The target is the regulatory protein RecX from Caldicellulosiruptor, or possibly one domain of it. Its binding site is a helical surface where leucine, valine, isoleucine and tyrosine side chains lie among charged residues.

Target sequence: MKDELYINKRRFVHFKNLIENYTRTKRHLEEYGEILPYEKIQQVIQKQRRREEQIDNIQKAILNEHDRENEVRNLVKNYLYTEGYLKYYRDKLPKQIVNNMLKKQVFRKIQLENLIKKVDEEK

Starting minibinder, 63 residues: MTEWAKAMTLEGLREFLDFAQRLQGFLLKLQAKRPSDETAELIAINQGFIDLAQAEIARKEAA

Here is the predicted structure of the unmutated complex.
Amino acid sequence: MKDELYINKRRFVHFKNLIENYTRTKRHLEEYGEILPYEKIQQVIQKQRRREEQIDNIQKAILNEHDRENEVRNLVKNYLYTEGYLKYYRDKLPKQIVNNMLKKQVFRKIQLENLIKKVDEEK
Amino acid sequence: MTEWAKAMTLEGLREFLDFAQRLQGFLLKLQAKRPSDETAELIAINQGFIDLAQAEIARKEAA
Repeated sequence: MKDELYINKRRFVHFKNLIENYTRTKRHLEEYGEILPYEKIQQVIQKQRRREEQIDNIQKAILNEHDRENEVRNLVKNYLYTEGYLKYYRDKLPKQIVNNMLKKQVFRKIQLENLIKKVDEEK
Repeated sequence: MTEWAKAMTLEGLREFLDFAQRLQGFLLKLQAKRPSDETAELIAINQGFIDLAQAEIARKEAA
């Protein structure tokens, strides 16, 4: 878990440097491209194509990770808010409604236990 | 307000507390990785449940 956080920070630094290098090279080609030898221009274009692919791949990975984290956060939110609601209103609701809410909370707890266990084991 | 924690057995409270503490560790890791106000609020809400469970366990053990 601690190593996963460090790896994500390294990926972000790499992504930032990649964008800076891509942008700087694009500006250089626009400013001086007409006076560069053809072979040099082809090398720069090929390198820029590789950078574009790397940027796209990193963006997809970041978006997928962000979506997963939002889903987990929503699951925790639903669990805790329902516990808080039951704390204050359990005795004021019909027993059938309370029982249905408790069944959902058991399911949510099982999902959270599996997620917590999975994260702990991925080290 | 229901005596939510008082209705639970000592074993049930200990199981709830264990889960709540493991969830707190998970939330703290999530907050460290990607800080957000929503995660901070969830940590605070869960800590409230931890405190309630600990207090009720102490009452039941003293009886």

All structures here are computed, and the effect of each replacement is judged from a model's assessment of the interface, not from measurement.

At the start, binder helix 2 lays Phe19, Leu23, Phe26 and Leu27 across a patch that includes the target's Val72, Val76, Tyr79, Leu112 and Ile116. Binder helix 3 gathers Leu42, Ile45, Asn46 and Phe49 around target Leu80. Each mutant is compared with the parent, the best design up to that point.

## Mutant 1: Lys33Tyr

Lys33Tyr is predicted to impair binding. In the parent, this helix 2 lysine forms salt bridges with the target's Glu65 and Glu69, though it also lies near the like charge of Arg68. Tyrosine removes the charge and adds a bulky ring. The mutant cannot be placed reliably on the target, so it is unclear which change matters.

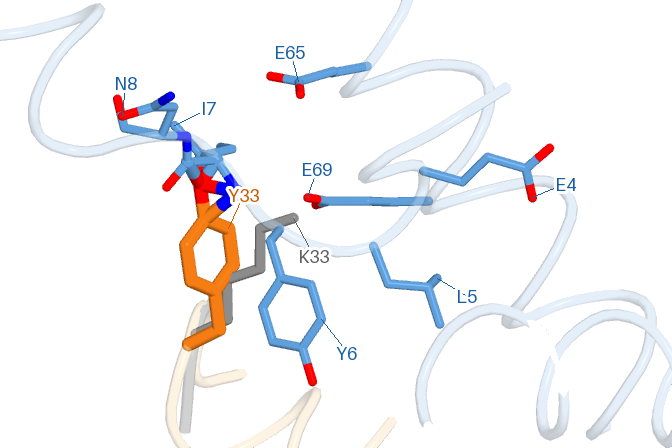
Lys33Tyr near target Glu4, Glu65 and Glu69, with the old side chain in gray, the new one in orange and target residues in blue. Only one of the repeated predictions is pictured each time, with dashes for its possible hydrogen bonds; the description keeps to bonds found in a majority of the models.

## Mutant 2: Phe49Val

The Phe49Val mutant is expected to be a weaker binder. The parent's ring reaches from helix 3 to the target's Leu80, Glu83 and Gly84. Valine is shorter and less suited to a helix, and may leave that surface uncovered, although the modelled complex is too uncertain to show this.

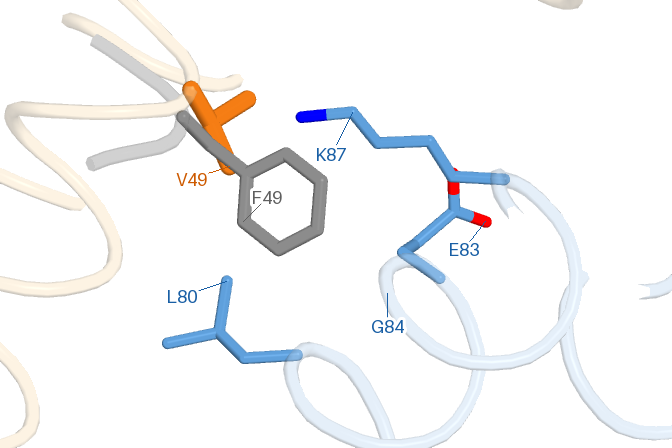
Phe49Val beside target Leu80, Glu83, Gly84 and Lys87.

## Mutant 3: Arg34Trp

Arg34Trp, in the loop between binder helices 2 and 3, gives a predicted loss. Arginine rests against target Glu69 and pairs with its charge, which neutral tryptophan cannot do. Losing that salt bridge is a plausible cause, but the mutant has no dependable docked structure to confirm it.

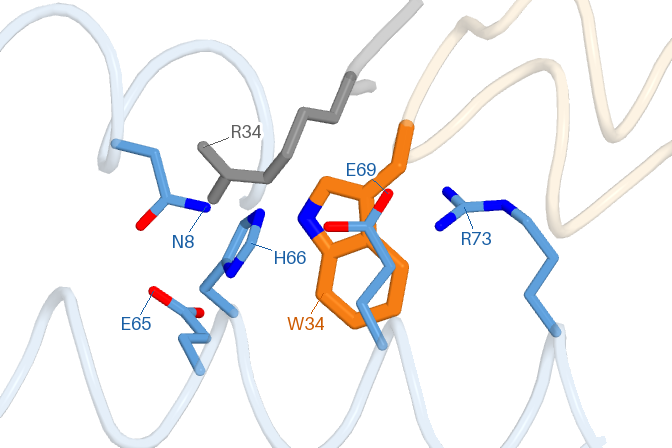
Arg34Trp with target His66, Glu69 and Arg73.

## Mutant 4: Met1Ser

Met1Ser leaves predicted binding about the same. The methionine at the binder's N terminus only grazes target Lys87, and the small, polar serine finds no lasting partner. There appears to be little interaction here to lose.

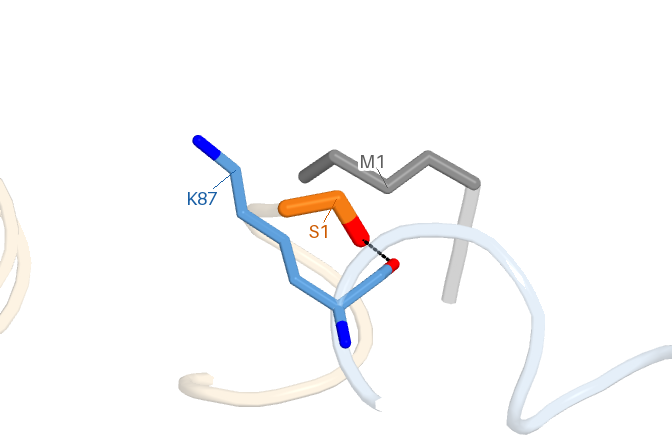
Met1Ser near target Lys87, with the parent overlaid on the mutant's pose.

## Mutant 5: Met1Gln

Met1Gln is also expected to have little effect on affinity. Glutamine is longer than serine but likewise makes no consistent contact with the target. Elsewhere, binder Lys29 comes near the like charge of target Lys123, without an evident net cost. The starting design remains the parent.

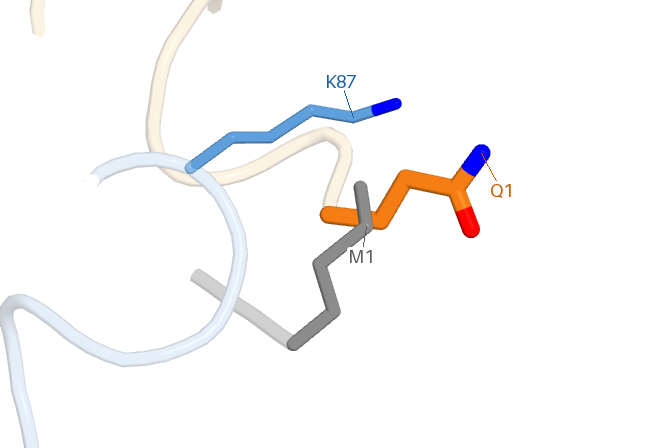
Met1Gln near target Lys87, with the parent overlaid on the mutant's pose.

## Mutant 6: Lys33Leu

Lys33Leu is expected to reduce affinity. Leucine suits a helix, but it offers only a hydrocarbon side chain where lysine pairs with the target's Glu65 and Glu69. As with tyrosine, the binder's placement becomes uncertain. One reading is that this acidic neighborhood disfavors hydrophobic residues, at least in this parent.

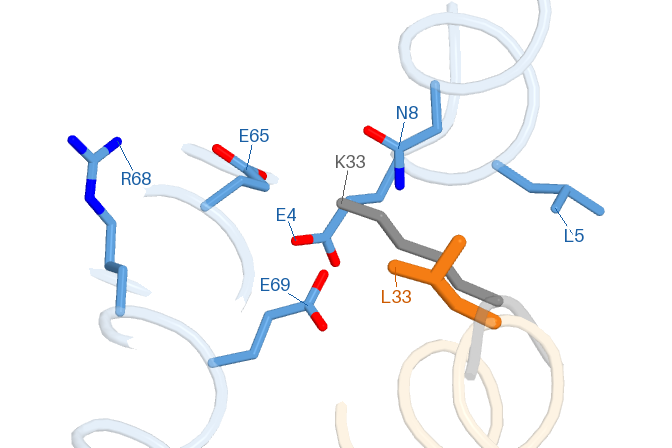
Lys33Leu among target Glu4, Glu65, Arg68 and Glu69.

## Mutant 7: Leu52Ile

Leu52Ile, in helix 3, brings a large predicted gain. Leucine lies against target Lys87, whereas isoleucine only brushes Tyr88, so the local contacts do not explain the result.

More changes elsewhere. Binder Trp4 settles against target Tyr88, binder Phe16 meets target Lys87, and binder Met1 gains a backbone hydrogen bond to that same tyrosine. Binder Glu15 loses its salt bridge to target Lys109, and binder Ile45 leaves target Leu80. Moving the side-chain branch closer to the backbone may adjust how the helices sit and bring the aromatic residues into play. This mutant becomes the parent.

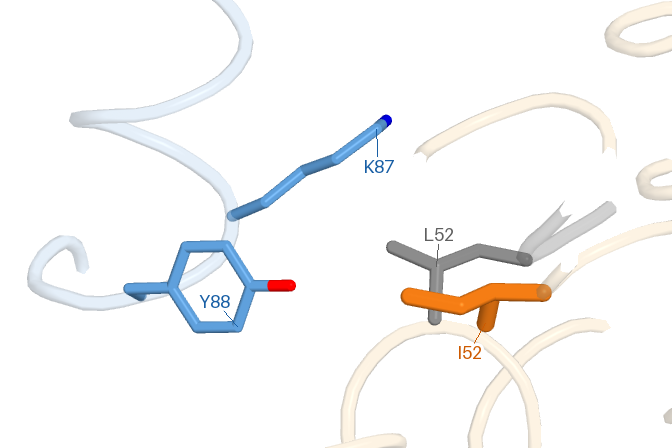
Leu52Ile beside target Lys87 and Tyr88.

## Mutant 8: Thr39Asp

Thr39Asp is predicted to impair binding. On helix 3, threonine's hydrogen bond to target Arg73 gives way to a salt bridge and packing with the same residue, which looks favorable in isolation. However, binder Met1 loses its backbone hydrogen bond to target Tyr88, and binder Arg34 comes off target His66. The new charge pair may come at the expense of fit elsewhere.

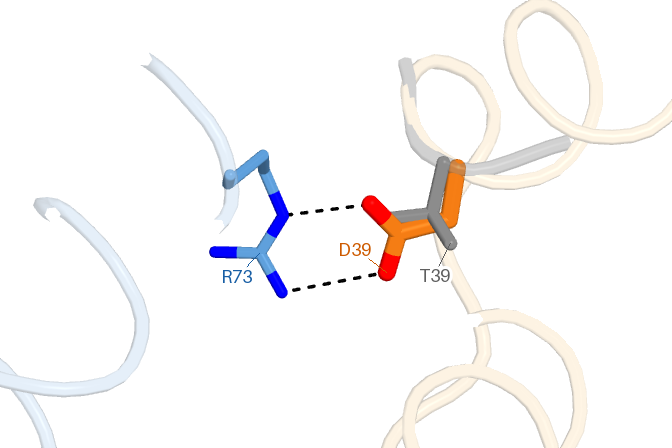
Thr39Asp facing target Arg73.

## Mutant 9: Ala20His

Ala20His is expected to enhance affinity. Alanine at this helix 2 position has no stable contact with the target, while histidine reaches far enough to hydrogen bond with its Glu83. Binder Phe16 also meets that glutamate, and binder Ile45 returns to target Leu80.

These additions seem to outweigh the contacts that binder Met1, Leu23 and Arg34 give up with target Tyr88, Tyr79 and His66, respectively. The new parent carries both Leu52Ile and Ala20His.

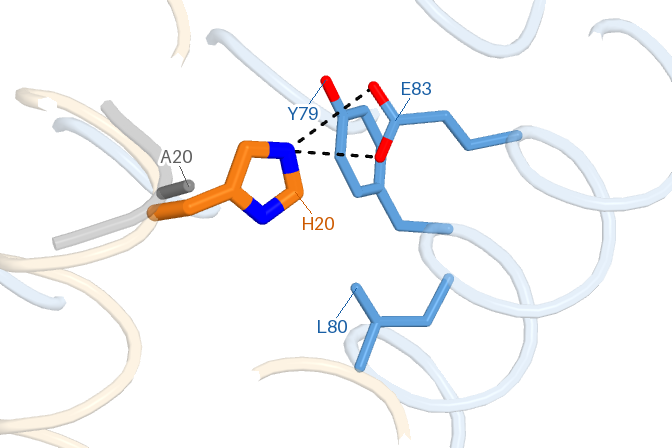
Ala20His with target Tyr79, Leu80 and Glu83.

## Mutant 10: Lys33Asn

Lys33Asn makes no appreciable difference to predicted binding. In the current parent, lysine forms salt bridges with the target's Glu4, Glu65 and Glu69. Asparagine only skims target Tyr6, while binder Arg34 regains target His66. The salt bridges therefore look dispensable here. The contrast with tyrosine and leucine could reflect either asparagine's polarity or the changed parent.

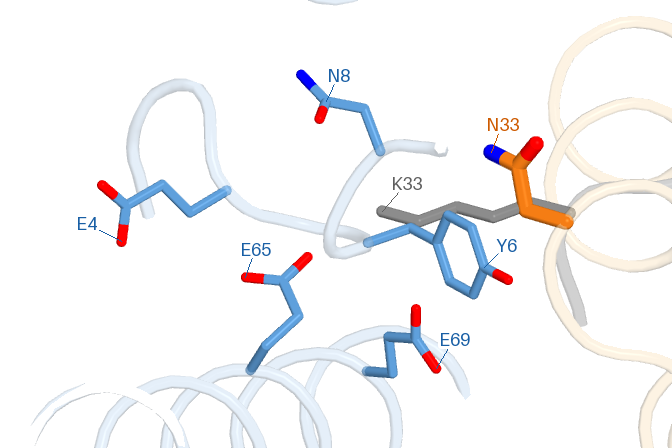
Lys33Asn near target Glu4, Tyr6, Glu65 and Glu69.

## Mutant 11: Phe16Glu

The Phe16Glu mutant is expected to bind about as well as the parent. The helix 2 phenylalanine lies against the target's Glu83 and Lys87. Glutamate forms a salt bridge with the lysine but sits near the acid's like charge, and binder Leu23 loses contact with target Leu80. The attraction may roughly offset these costs.

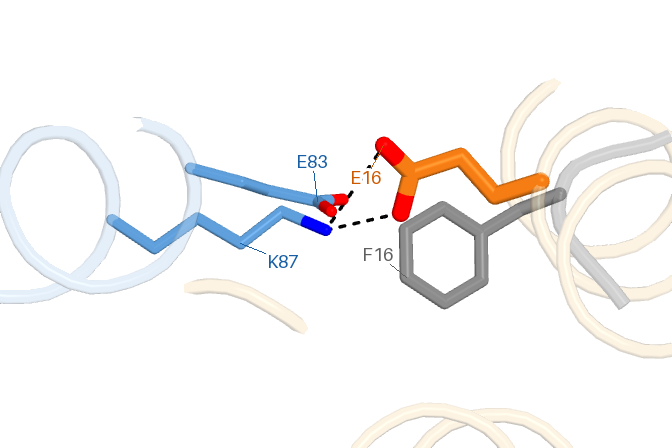
Phe16Glu beside target Glu83 and Lys87.

## Mutant 12: Lys29Asn

With Lys29Asn, predicted affinity is essentially unchanged. Lysine extends from helix 2 to lie against target Val119 and form a salt bridge with Asp120. The shorter asparagine keeps only a glancing contact with the valine. Salt bridges exposed to water often contribute little, which may be the case here.

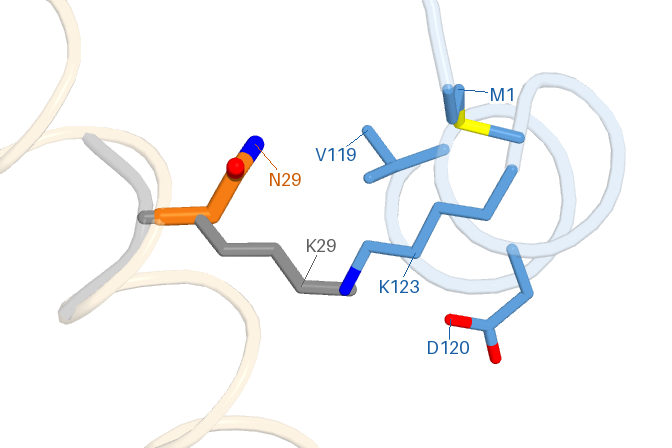
Lys29Asn with target Val119, Asp120 and Lys123.

## Mutant 13: His20Arg

His20Arg produces a predicted loss. Arginine turns the hydrogen bond with target Glu83 into a salt bridge and leans on target Leu80. Meanwhile, binder Phe49 shifts from those residues to the target's Lys87 and Tyr88, and binder Phe16 loses target Glu83. Although binder Met1 recovers its backbone hydrogen bond, the longer side chain may crowd out useful aromatic packing. Histidine stays.

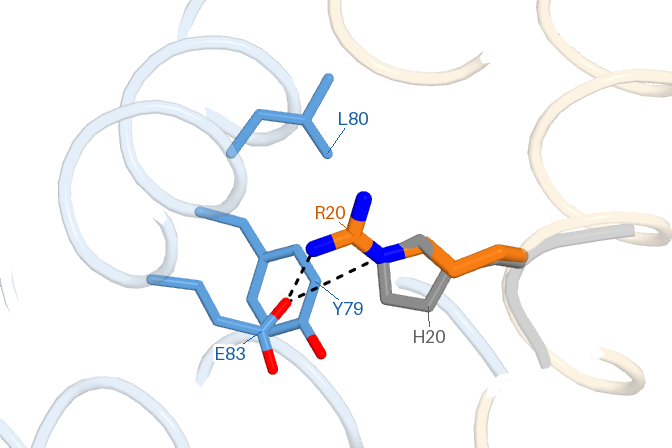
His20Arg near target Tyr79, Leu80 and Glu83.

## Mutant 14: Phe26Asp

The Phe26Asp mutant is expected to be a much weaker binder. From helix 2, phenylalanine covers the target's Val72, Leu115, Ile116 and Val119, whereas aspartate hardly reaches Ile116. Binder Lys29 also loses its salt bridge, binder Leu42 leaves target Val76, and binder Arg34 rearranges its contacts. The likely problem is a short, charged group facing a hydrophobic patch that it can neither cover nor pair with.

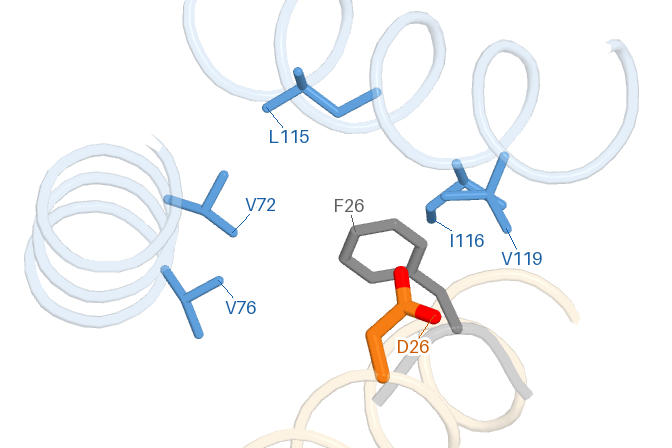
Phe26Asp facing target Val72, Leu115, Ile116 and Val119.

## Mutant 15: Phe19Arg

Phe19Arg is predicted to impair binding severely. The helix 2 ring nestles among the target's Tyr79, Lys109, Leu112 and Glu113. Arginine hydrogen bonds to the tyrosine and still touches the lysine, but loses the remaining packing and brings positive charges together. Lost hydrophobic contact and repulsion probably both contribute, and a regained salt bridge from binder Glu38 to target Lys77 does not compensate.

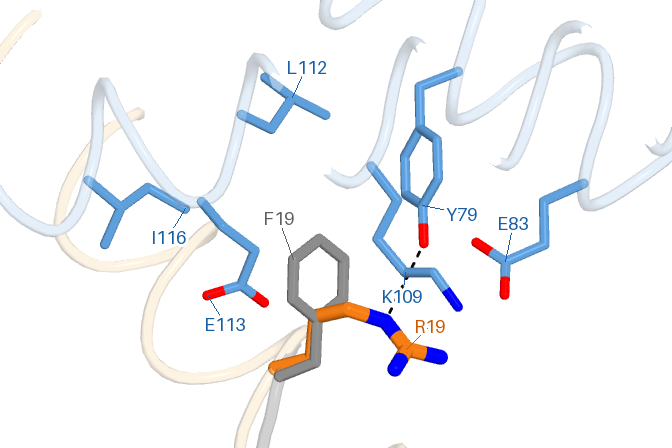
Phe19Arg among target Tyr79, Lys109, Leu112 and Glu113.

## Mutant 16: Glu41Asp

Glu41Asp is predicted to be roughly neutral. Shortening this helix 3 side chain preserves its charge but removes its hydrogen bond to target Tyr81. That bond may matter little, or its loss may be balanced by the return of binder Met1's backbone hydrogen bond to target Tyr88.

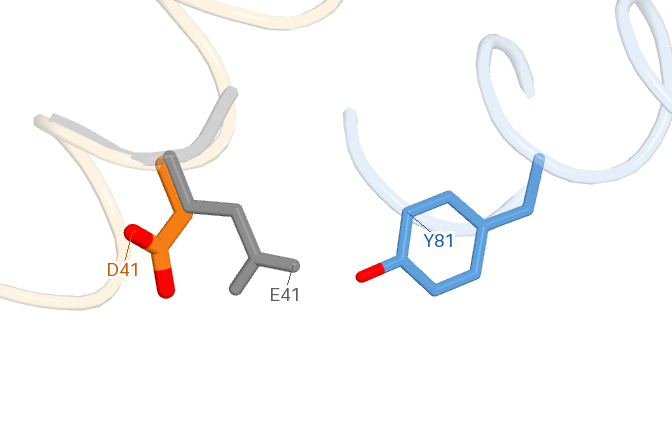
Glu41Asp beside target Tyr81.

## Mutant 17: Lys33Arg

Lys33Arg leaves expected affinity close to the parent's. Arginine keeps the positive charge, yet it does not take over the salt bridges to the target's Glu4, Glu65 and Glu69, or settle on another partner. As with asparagine, this parent seems to manage without them.

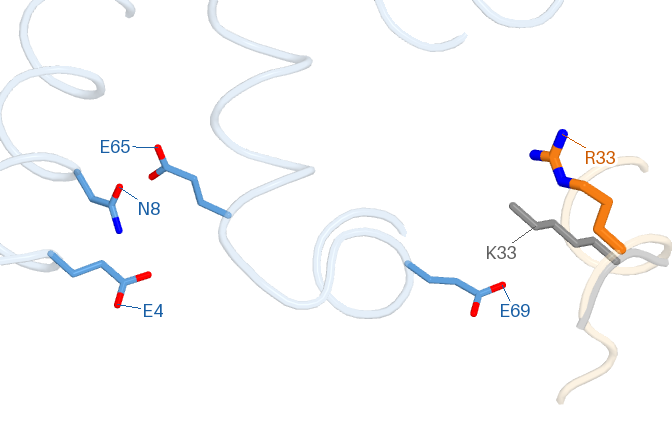
Lys33Arg near target Glu4, Glu65 and Glu69.

## Mutant 18: Asn46Trp

Asn46Trp leads to a large predicted loss. Asparagine sits amid the contact face of helix 3, against target Leu80. A bulky indole there might keep the surfaces from closing together. That remains an inference, since the model finds no reliable arrangement for the mutant complex.

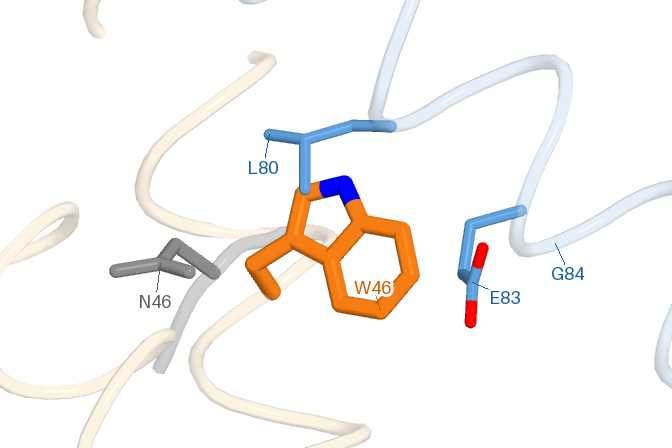
Asn46Trp with target Leu80, Glu83 and Gly84.

## Mutant 19: Phe26Leu

Phe26Leu is expected to leave binding about where it is. Of the ring's target partners, Val72, Leu115, Ile116 and Val119, leucine retains only Ile116. Binder Arg22 and Leu23 gain packing against target Ile116 and Leu112, respectively, while binder Arg22 and Lys29 lose salt bridges. Set beside the aspartate result, this suggests that hydrophobic character matters more here than an aromatic ring. The parent is retained.

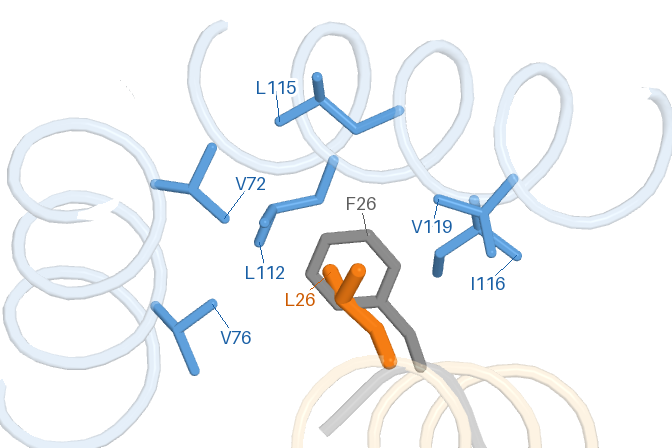
Phe26Leu facing target Val72, Leu112, Leu115, Ile116 and Val119.

## The best design and what the target favors

The best design carries Leu52Ile and Ala20His. It is expected to be a much stronger binder than the start, and its interface is modelled with confidence.

Final sequence: MTEWAKAMTLEGLREFLDFHQRLQGFLLKLQAKRPSDETAELIAINQGFIDIAQAEIARKEAA

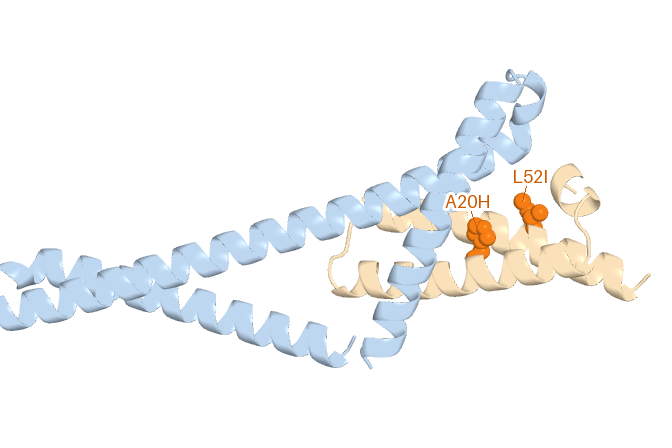
The final complex, with the target in pale blue, the binder in pale orange, and the Ala20His and Leu52Ile side chains as orange spheres.

The predictions favor a hydrophobic face on binder helix 2, with phenylalanine at position 19 against target Tyr79 and Leu112, and phenylalanine or leucine at 26 against target Ile116. On helix 3, they prefer phenylalanine at 49 and a compact residue such as asparagine at 46, both beside target Leu80. Binder Leu23, Leu27, Leu42 and Ile45 complete this surface in the model, though no mutant tests them.

At binder position 52, isoleucine is strongly favored over leucine, perhaps because it helps Trp4 and Phe16 engage the target. At 20, histidine offers a hydrogen bond to target Glu83 and fares better than either alanine or arginine. Binder positions 1, 16, 29 and 41 each tolerate the polar replacements tried, as does 33 with asparagine or arginine.

The predictions argue against charged residues at the hydrophobic anchors, as with arginine at 19 or aspartate at 26. They also disfavor great bulk at 46, a small side chain such as valine at 49 and, at least in the starting design, large hydrophobic residues at 33 and 34. An added salt bridge is not enough by itself: aspartate at 39 and arginine at 20 each form one, yet both disturb contacts elsewhere and are expected to reduce affinity.